# Redesigning a minibinder against ApaG

An asparagine, small and polar, sits among tyrosines on a β-strand of the protein ApaG. Nearby lie more strands and loops, where hydrophobic side chains mix with glutamates. This surface is the target for a 63-residue minibinder.

Target sequence: MDEQWQELKGLSVQVSEVLYVPTLEAPEEKPHPFVYFVDIINDSDEQVTLHGRKWVVREHNGETTVLEGDGIVGQRPVLPPKDRYSYNSYHVLAGSGTACGAFYGVTDSGRRVFVAIPEFGMAVPDWV

Starting binder: MLIEEYKKGNKIVVIFDVKNAEDFREALRESEELQRELVKEGYRAYYKFDAELKQLTVIFKKQ

A model of the two together, with the target as the first chain:
Amino acid sequence: MDEQWQELKGLSVQVSEVLYVPTLEAPEEKPHPFVYFVDIINDSDEQVTLHGRKWVVREHNGETTVLEGDGIVGQRPVLPPKDRYSYNSYHVLAGSGTACGAFYGVTDSGRRVFVAIPEFGMAVPDWV
Amino acid sequence: MLIEEYKKGNKIVVIFDVKNAEDFREALRESEELQRELVKEGYRAYYKFDAELKQLTVIFKKQ
Repeated sequence: MDEQWQELKGLSVQVSEVLYVPTLEAPEEKPHPFVYFVDIINDSDEQVTLHGRKWVVREHNGETTVLEGDGIVGQRPVLPPKDRYSYNSYHVLAGSGTACGAFYGVTDSGRRVFVAIPEFGMAVPDWV
Repeated sequence: MLIEEYKKGNKIVVIFDVKNAEDFREALRESEELQRELVKEGYRAYYKFDAELKQLTVIFKKQ
């Protein structure tokens, strides 16, 4: 298959928490770090190896940043059938915004698969 | 959870394991308490998060 990316039934993503952590080092122009916690759940009959990610960060000021590359926080997780992988990382923003995206991988059978990251909010508290 | 604390020169370095949101919140709470104590002694805090190691490092530097 000279294939397009396909969804895999049973492969899903949950973003379980988002924390505003303004004490983290951040660039002057994007001073608002948000730590997020992700579960990638493989409720399929196939083993999946994840090897890439794409993030789309939309700020309320209209700016959009696309972040993509190899690996997930430097890892290439192998998810056996009925297993999950959890990790946390962060985005830095100039103000409030949202994030969405996808993870990319390959099954044991060689199928190229992706899984959508559900949109989640990153709100700078009113008292900032 | 706190996994290491050491002093070297004008710095105090504190490292937390932050595998989940609860660990992260606890590390922030503990570091805030340390900051309140150490700011009285002229320290300023710098926070770094390493997502690969799942570690929060707080460096207190004496001004």

Every structure and binding outcome here is computed from models of the two proteins together, not measured. Each design makes one or two replacements in the incumbent, the best binder so far, and is compared with it. The first incumbent is the starting binder, which has no reliable placement on ApaG.

## F49W

What does a larger aromatic ring do on the binder's third strand? F49W is predicted to destabilize the complex. The binder's position is uncertain with either Phe49 or Trp49, so no contact explains the loss.

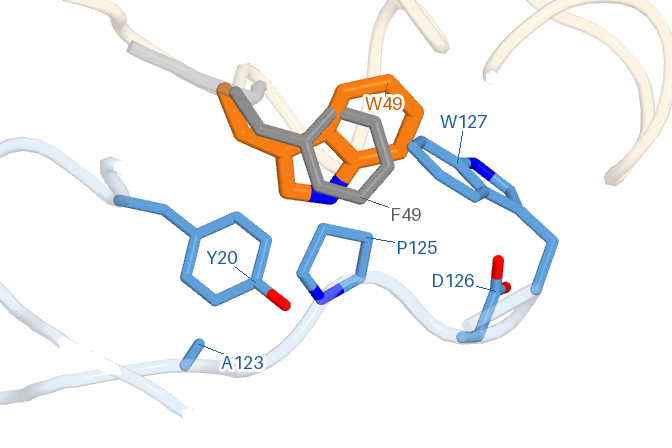
F49W near target Tyr20, Pro125 and Trp127, with the old binder laid onto the new pose, the old side chain gray, the new one orange and target residues blue. Throughout, dashed lines are the polar contacts of just the one model drawn; the description keeps to bonds found in a majority of the models.

## R25E and F49A

What if that ring shrinks to a methyl group while a charge on the first helix is reversed? With R25E and F49A, the modelled interface deteriorates. The binder still has no dependable placement, and the effects of the two replacements cannot be separated.

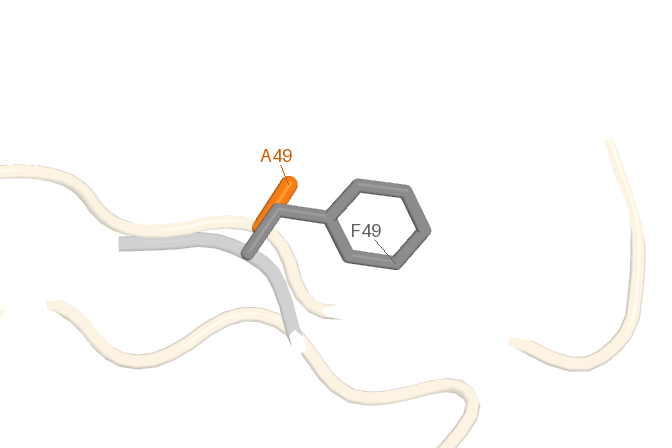
F49A, with the old binder laid onto the new pose and no target residue close enough to draw.

## A51K

How does a long, positive side chain fare in the loop after the third strand? A51K is predicted to destabilize the complex. Neither Ala51 nor Lys51 has a trustworthy partner on the target, leaving the cause open.

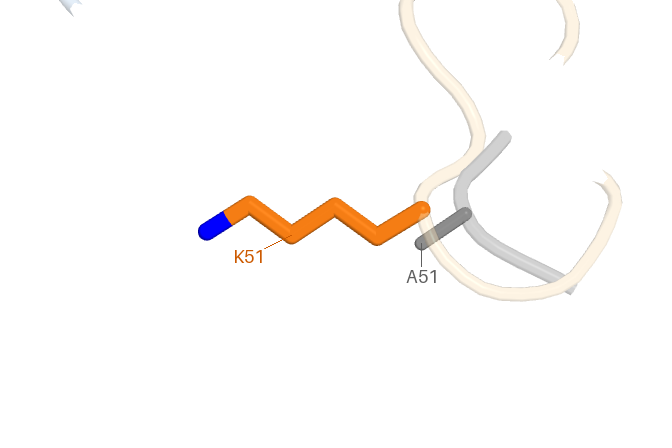
A51K, with the old binder laid onto the new pose and no target residue within drawing range.

## A51M

And a long, uncharged side chain in the same place? The modelled interface deteriorates with A51M too, again without a settled pose. Since methionine also loses, lysine's charge is unlikely to be the whole explanation. The starting binder remains the incumbent.

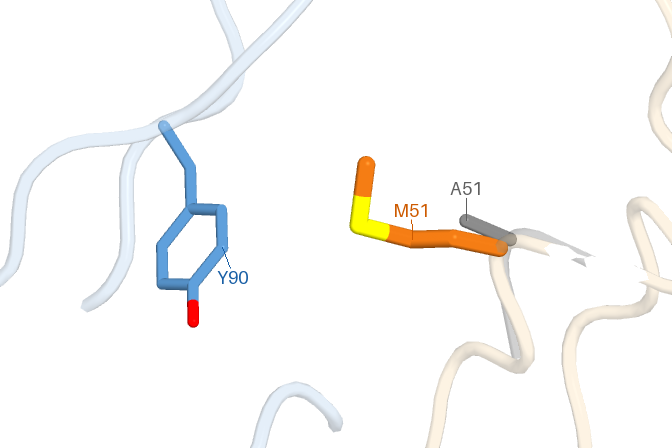
A51M near target Tyr90, with the old binder laid onto the new pose.

## Y46R

What happens when a tyrosine on the third strand becomes arginine? Y46R is predicted to stabilize the complex. Where the Tyr46 binder had no clear placement, Arg46 forms a salt bridge with Glu25 in a target loop. This pairing of opposite charges, which tyrosine cannot offer, plausibly helps fix the binder's position. Y46R is carried forward.

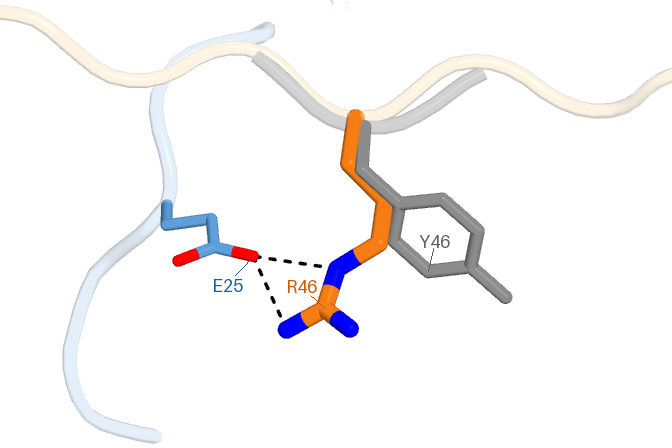
Y46R beside target Glu25.

## V18L and E52H

What comes of changing two binder loops at once, with V18L and E52H? The modelled interface deteriorates sharply. In the incumbent, Val18 makes a backbone hydrogen bond to target Asn88, and Glu52 rests against target Val73 and Gly74. With Leu18 and His52, the placement becomes uncertain again. Either replacement could be responsible, and neither is kept.

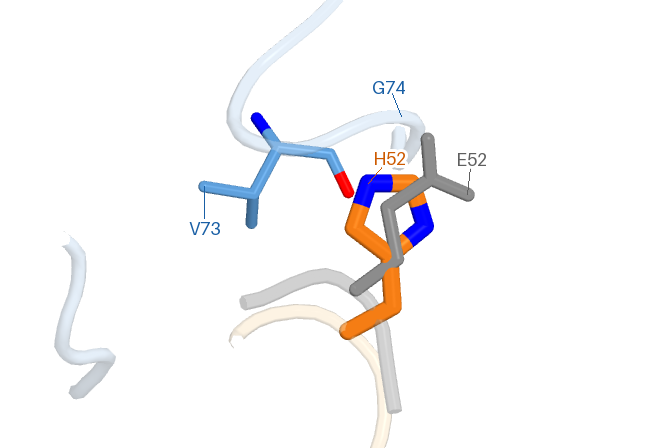
E52H with target Val73 and Gly74.

## A51P and K54Q

How does the binder take a proline in its loop and a glutamine on its fourth strand? Together, A51P and K54Q are predicted to stabilize the complex greatly. Ala51 lay against target Ser89, and Pro51 reaches Tyr90 as well. Proline restricts the backbone and offers a compact nonpolar ring, a reasonable match for an aromatic neighbor.

Lys54 hydrogen-bonded to the backbone of target Ser86. Gln54, whose amide can both donate and accept hydrogen bonds, instead engages Asn88, including its backbone. This comparison cannot divide the credit, and both replacements enter the incumbent.

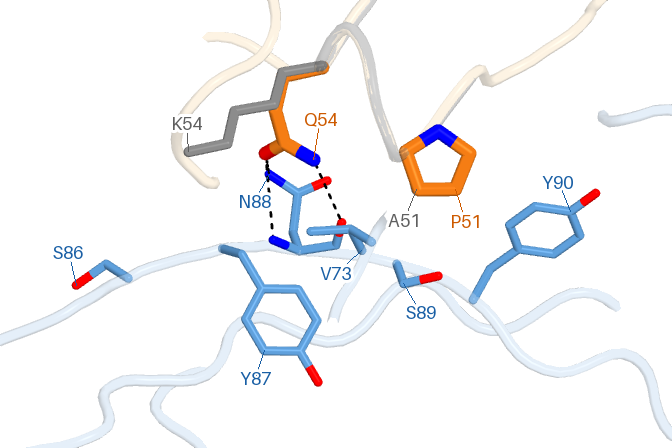
A51P and K54Q with target Val73 and the stretch from Ser86 to Tyr90.

## Q54R

Does it matter if position 54 becomes positive again? Q54R leaves the modelled interface about as good as before. Arg54 gives up the bonds to target Asn88 and finds the backbone of Ser86, as lysine did. The arrangements seem interchangeable, which hints that proline supplied much of the previous gain. Gln54 stays.

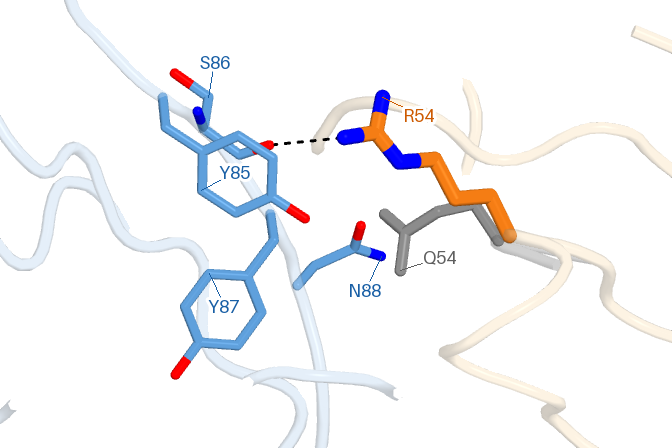
Q54R alongside target Tyr85, Ser86, Tyr87 and Asn88.

## A21L and Q54W

What does added bulk do on the first helix and the fourth strand? A21L with Q54W is predicted to destabilize the complex severely. Leu21 keeps alanine's contacts with target Glu17 and Phe37 and adds Leu19, but binder Phe24 and Arg25 lose their hold on that same Leu19. Trp54 only grazes target Tyr85 and Asn88, without glutamine's hydrogen bonds. The trouble could lie at either position, or both.

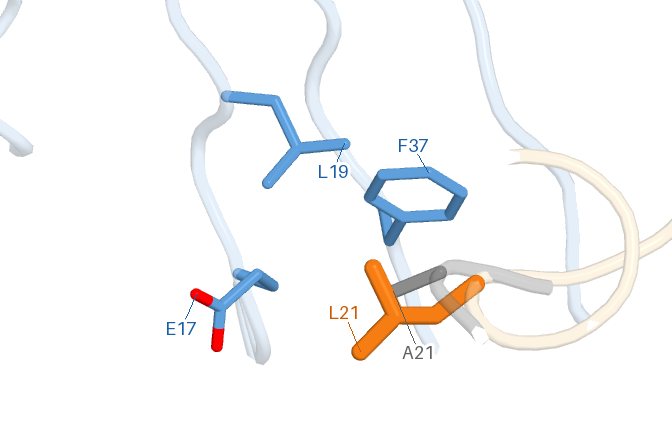
A21L with target Glu17, Leu19 and Phe37.

## A21L and L28M

What if A21L is paired with L28M, farther along the helix? The modelled interface deteriorates, though less steeply. Leu21 again adds target Leu19, while Met28 sits against target Val21 just as Leu28 did. Leu21 is common to both losing pairs and is therefore a suspect, but it is never tested alone. An added contact evidently does not guarantee a better design.

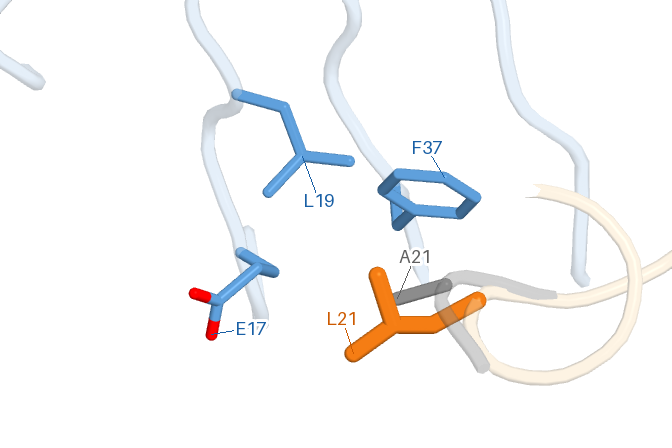
A21L among target Glu17, Leu19 and Phe37, in the design that also carries L28M.

## A21E

How does an acid fare at this helix position? A21E is predicted to destabilize the complex. Glu21 retains the contacts with target Glu17 and Phe37 and gains a hydrogen bond to Ser16, but it brings its negative charge close to that of Glu17.

Elsewhere, binder Asn20 gains a backbone hydrogen bond to target Asn88, while binder Phe24 slips off target Leu19 and Val21. Repulsion and lost hydrophobic contact probably outweigh the new bonds, and Ala21 stays.

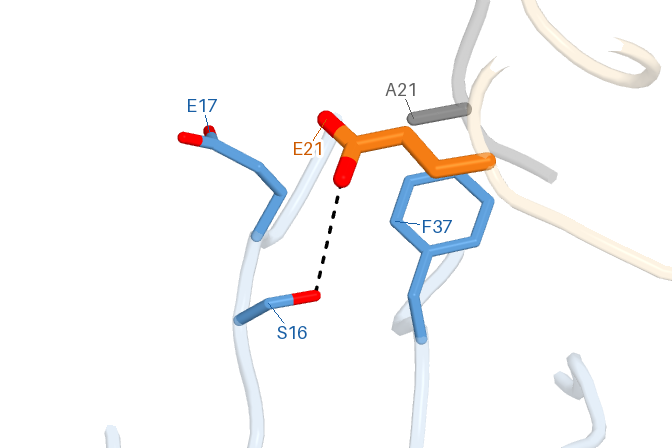
A21E with target Ser16, Glu17 and Phe37.

## Y47W

Does ring size matter next to the binder's Arg46? Y47W makes no appreciable difference to the modelled interface. Like tyrosine, Trp47 lies against target Thr23 and Leu24 and forms a backbone-to-backbone hydrogen bond with Glu25. That bond needs no particular side chain, and either ring seems to cover the loop adequately. The incumbent keeps Tyr47.

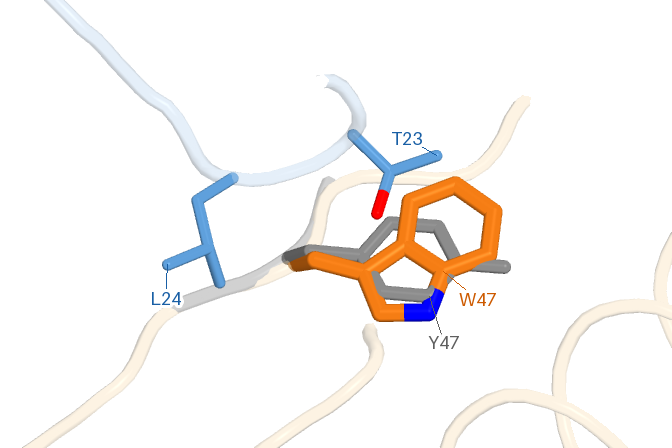
Y47W beside target Thr23 and Leu24.

## K8E

What does reversing a charge on the first strand do? With K8E, the predicted stability of the complex is essentially unchanged. Neither Lys8 nor Glu8 has a lasting target contact, which probably explains the indifference. Binder Gln54 loses its bond to the backbone of target Asn88 at no evident cost. The replacement is not kept.

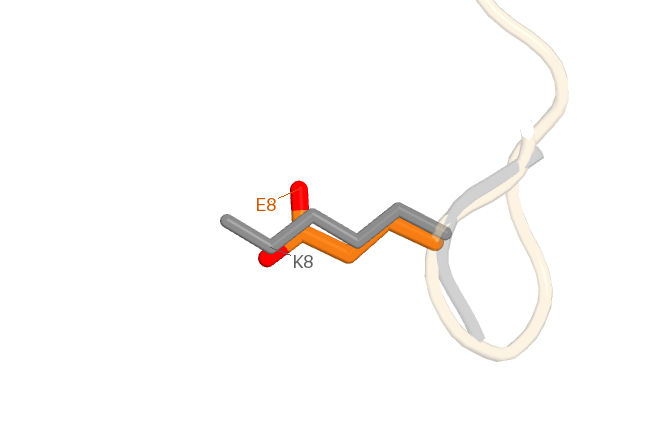
K8E, with no target residue near enough to be drawn.

## K19Q and F24W

What follows when a loop lysine becomes glutamine and a helix phenylalanine becomes tryptophan? With K19Q and F24W, the modelled interface improves. Position 19 only brushes target Asn88, before and after. Phe24 lay against target Leu19, Val21, Val35 and Phe37. Trp24 exchanges Val21 for the target's Leu24 and adds a hydrogen bond to Asn88. Its indole combines a broad hydrophobic face with an NH donor, which suits a greasy patch bordered by an amide.

The surroundings adjust too. Binder Lys48 gains a salt bridge with target Glu25, and Gln54 settles against target Tyr87. Binder Ala21, Arg25 and Phe49 lose their packing against target Glu17, Leu19 and Val35, respectively. Both replacements are carried forward.

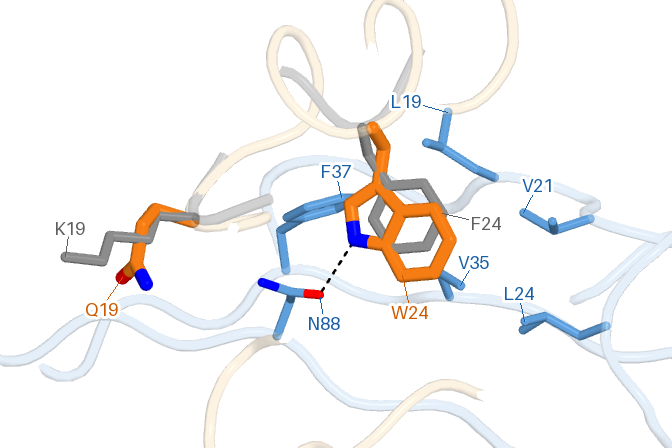
F24W and K19Q with target Leu19, Val21, Leu24, Val35, Phe37 and Asn88.

## A21G and E52R

What if position 21 loses its side chain while position 52 turns positive? A21G with E52R is predicted to leave the complex about as stable. Ala21 touched target Phe37, whereas Gly21 only skims Glu17, Leu19 and Phe37. Arg52 rests on target Val73 and Gly74 as glutamate did, so charge seems unimportant beside these uncharged residues, unless the two replacements offset each other. The incumbent stands.

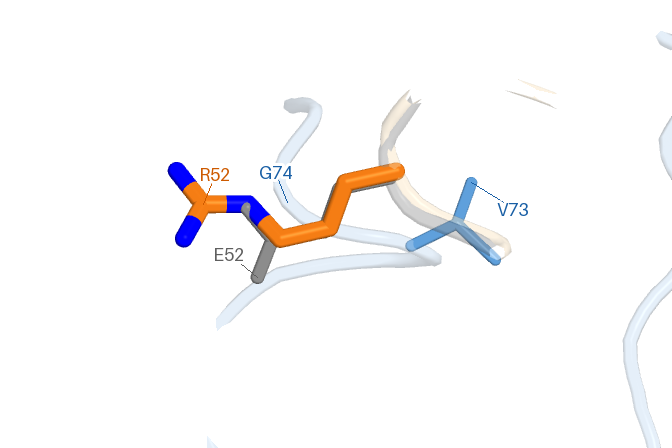
E52R with target Val73 and Gly74.

## Q54A

How much changes when Gln54 is trimmed to alanine? The modelled interface holds roughly level with Q54A. Glutamine lay against target Tyr87 and Asn88 and hydrogen-bonded to the latter, while Ala54 makes no persistent contact. The salt bridge from binder Lys48 to target Glu25 also disappears. These interactions look attractive but appear dispensable, and the incumbent is unchanged.

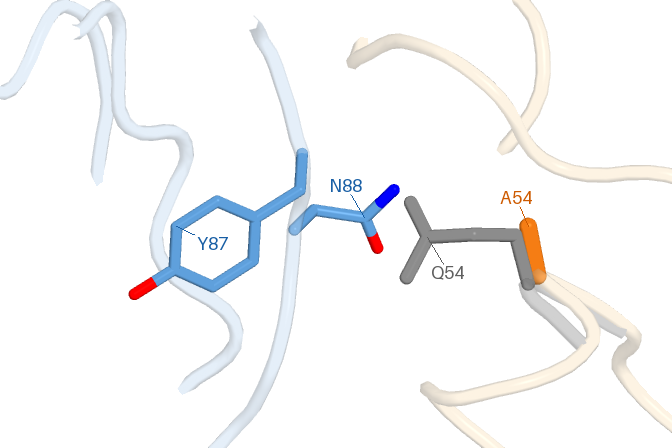
Q54A near target Tyr87 and Asn88.

## W24F

What happens if position 24 returns to phenylalanine while Gln19 stays? W24F is predicted to destabilize the complex greatly. Phe24 still meets target Val35 and Phe37, but lacks tryptophan's reach to Leu19 and Leu24 and its hydrogen bond to Asn88.

This single replacement isolates Trp24 and points to it, rather than Gln19, as the source of the earlier gain. It does not tell us whether the wider ring or the hydrogen bond matters more. Trp24 is retained.

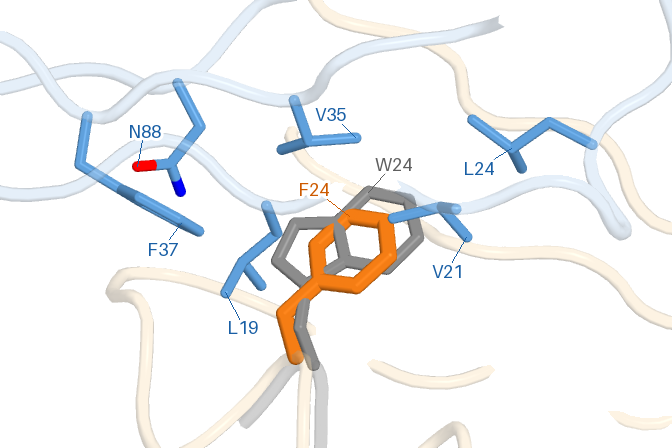
W24F among target Leu19, Val21, Leu24, Val35, Phe37 and Asn88.

## Q54S

How does a short polar side chain compare with glutamine at position 54? Q54S has little effect on the predicted stability of the complex. Ser54 keeps a hydrogen bond to target Asn88 but gives up the backbone bond and the packing against Tyr87 and Asn88. Binder Lys48 loses its salt bridge with target Glu25, and Pro51 loses touch with target Val73. The position again looks tolerant, and Gln54 stays.

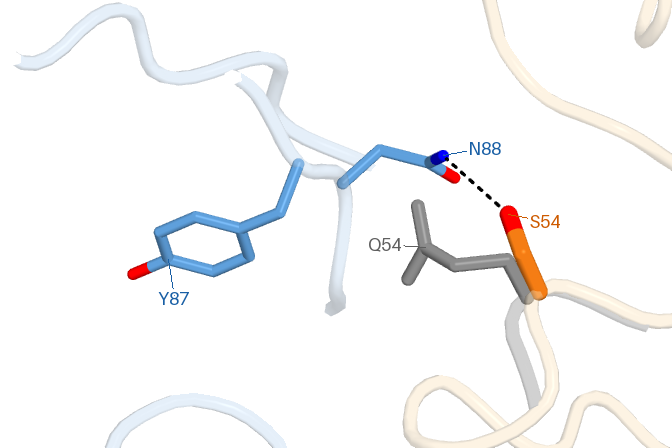
Q54S beside target Tyr87 and Asn88.

## A21I and R25I

What do two branched hydrophobic residues do on the first helix? With A21I and R25I, the modelled interface neither improves nor deteriorates noticeably. Ile21 adds target Glu17 to alanine's contact with Phe37. Ile25 forfeits arginine's salt bridge with Glu17 and finds no steady partner. A gain may cancel a loss, or both may be minor. Since isoleucine is tolerated here, bulk alone is an unconvincing explanation for the losses with Leu21. Neither replacement is kept.

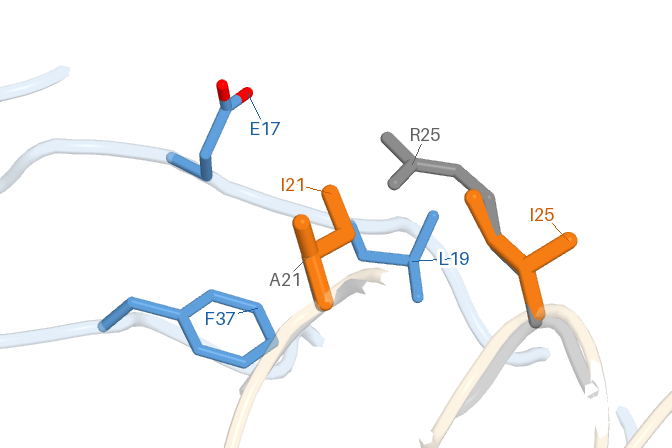
A21I and R25I with target Glu17, Leu19 and Phe37.

## The resulting binder

The best design overall carries K19Q, F24W, Y46R, A51P and K54Q. It is predicted to form a far more stable complex than the starting binder, with a confidently modelled interface.

Final binder: MLIEEYKKGNKIVVIFDVQNAEDWREALRESEELQRELVKEGYRARYKFDPELQQLTVIFKKQ

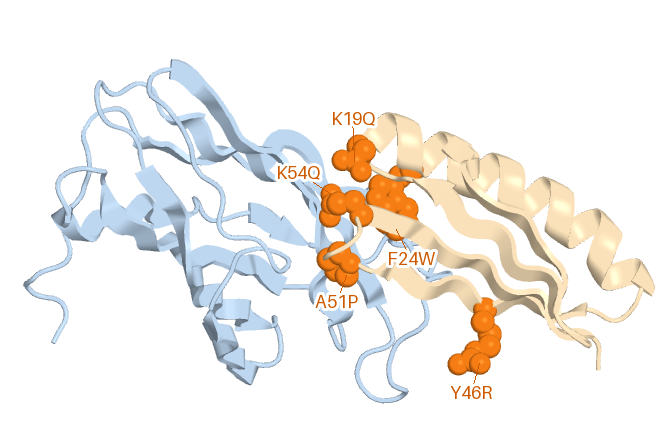
The whole final complex, with the target pale blue, the binder pale orange and side chains that differ from the start shown as orange spheres.

## What ApaG wants from a binder

The predictions favor tryptophan at binder position 24, covering target Leu19, Leu24, Val35 and Phe37 and hydrogen-bonding to Asn88. They also favor arginine at 46, opposite target Glu25. Proline at 51, against target Val73, Ser89 and Tyr90, is a likely contributor, although it is never tested alone.

Around these, either tyrosine or tryptophan serves at binder position 47, against target Thr23 and Leu24. Binder Phe49 lies against target Leu24 and the stretch from Asn88 to Tyr90, Leu28 covers target Val21, and Val18 makes a backbone hydrogen bond to Asn88, though their individual worth in this pose is not established. Position 54 accepts glutamine, arginine, alanine or serine, and charge seems to matter little at 8 and perhaps at 52.

The models argue against returning to phenylalanine at 24 and against glutamate at 21, close to target Glu17. They also disfavor Leu21 paired with Trp54 or Met28, and Leu18 paired with His52. Trp49, Lys51, Met51 and the pairing of Glu25 with Ala49 in the binder all lose as well, but only before it has a settled pose, so they say less about this site.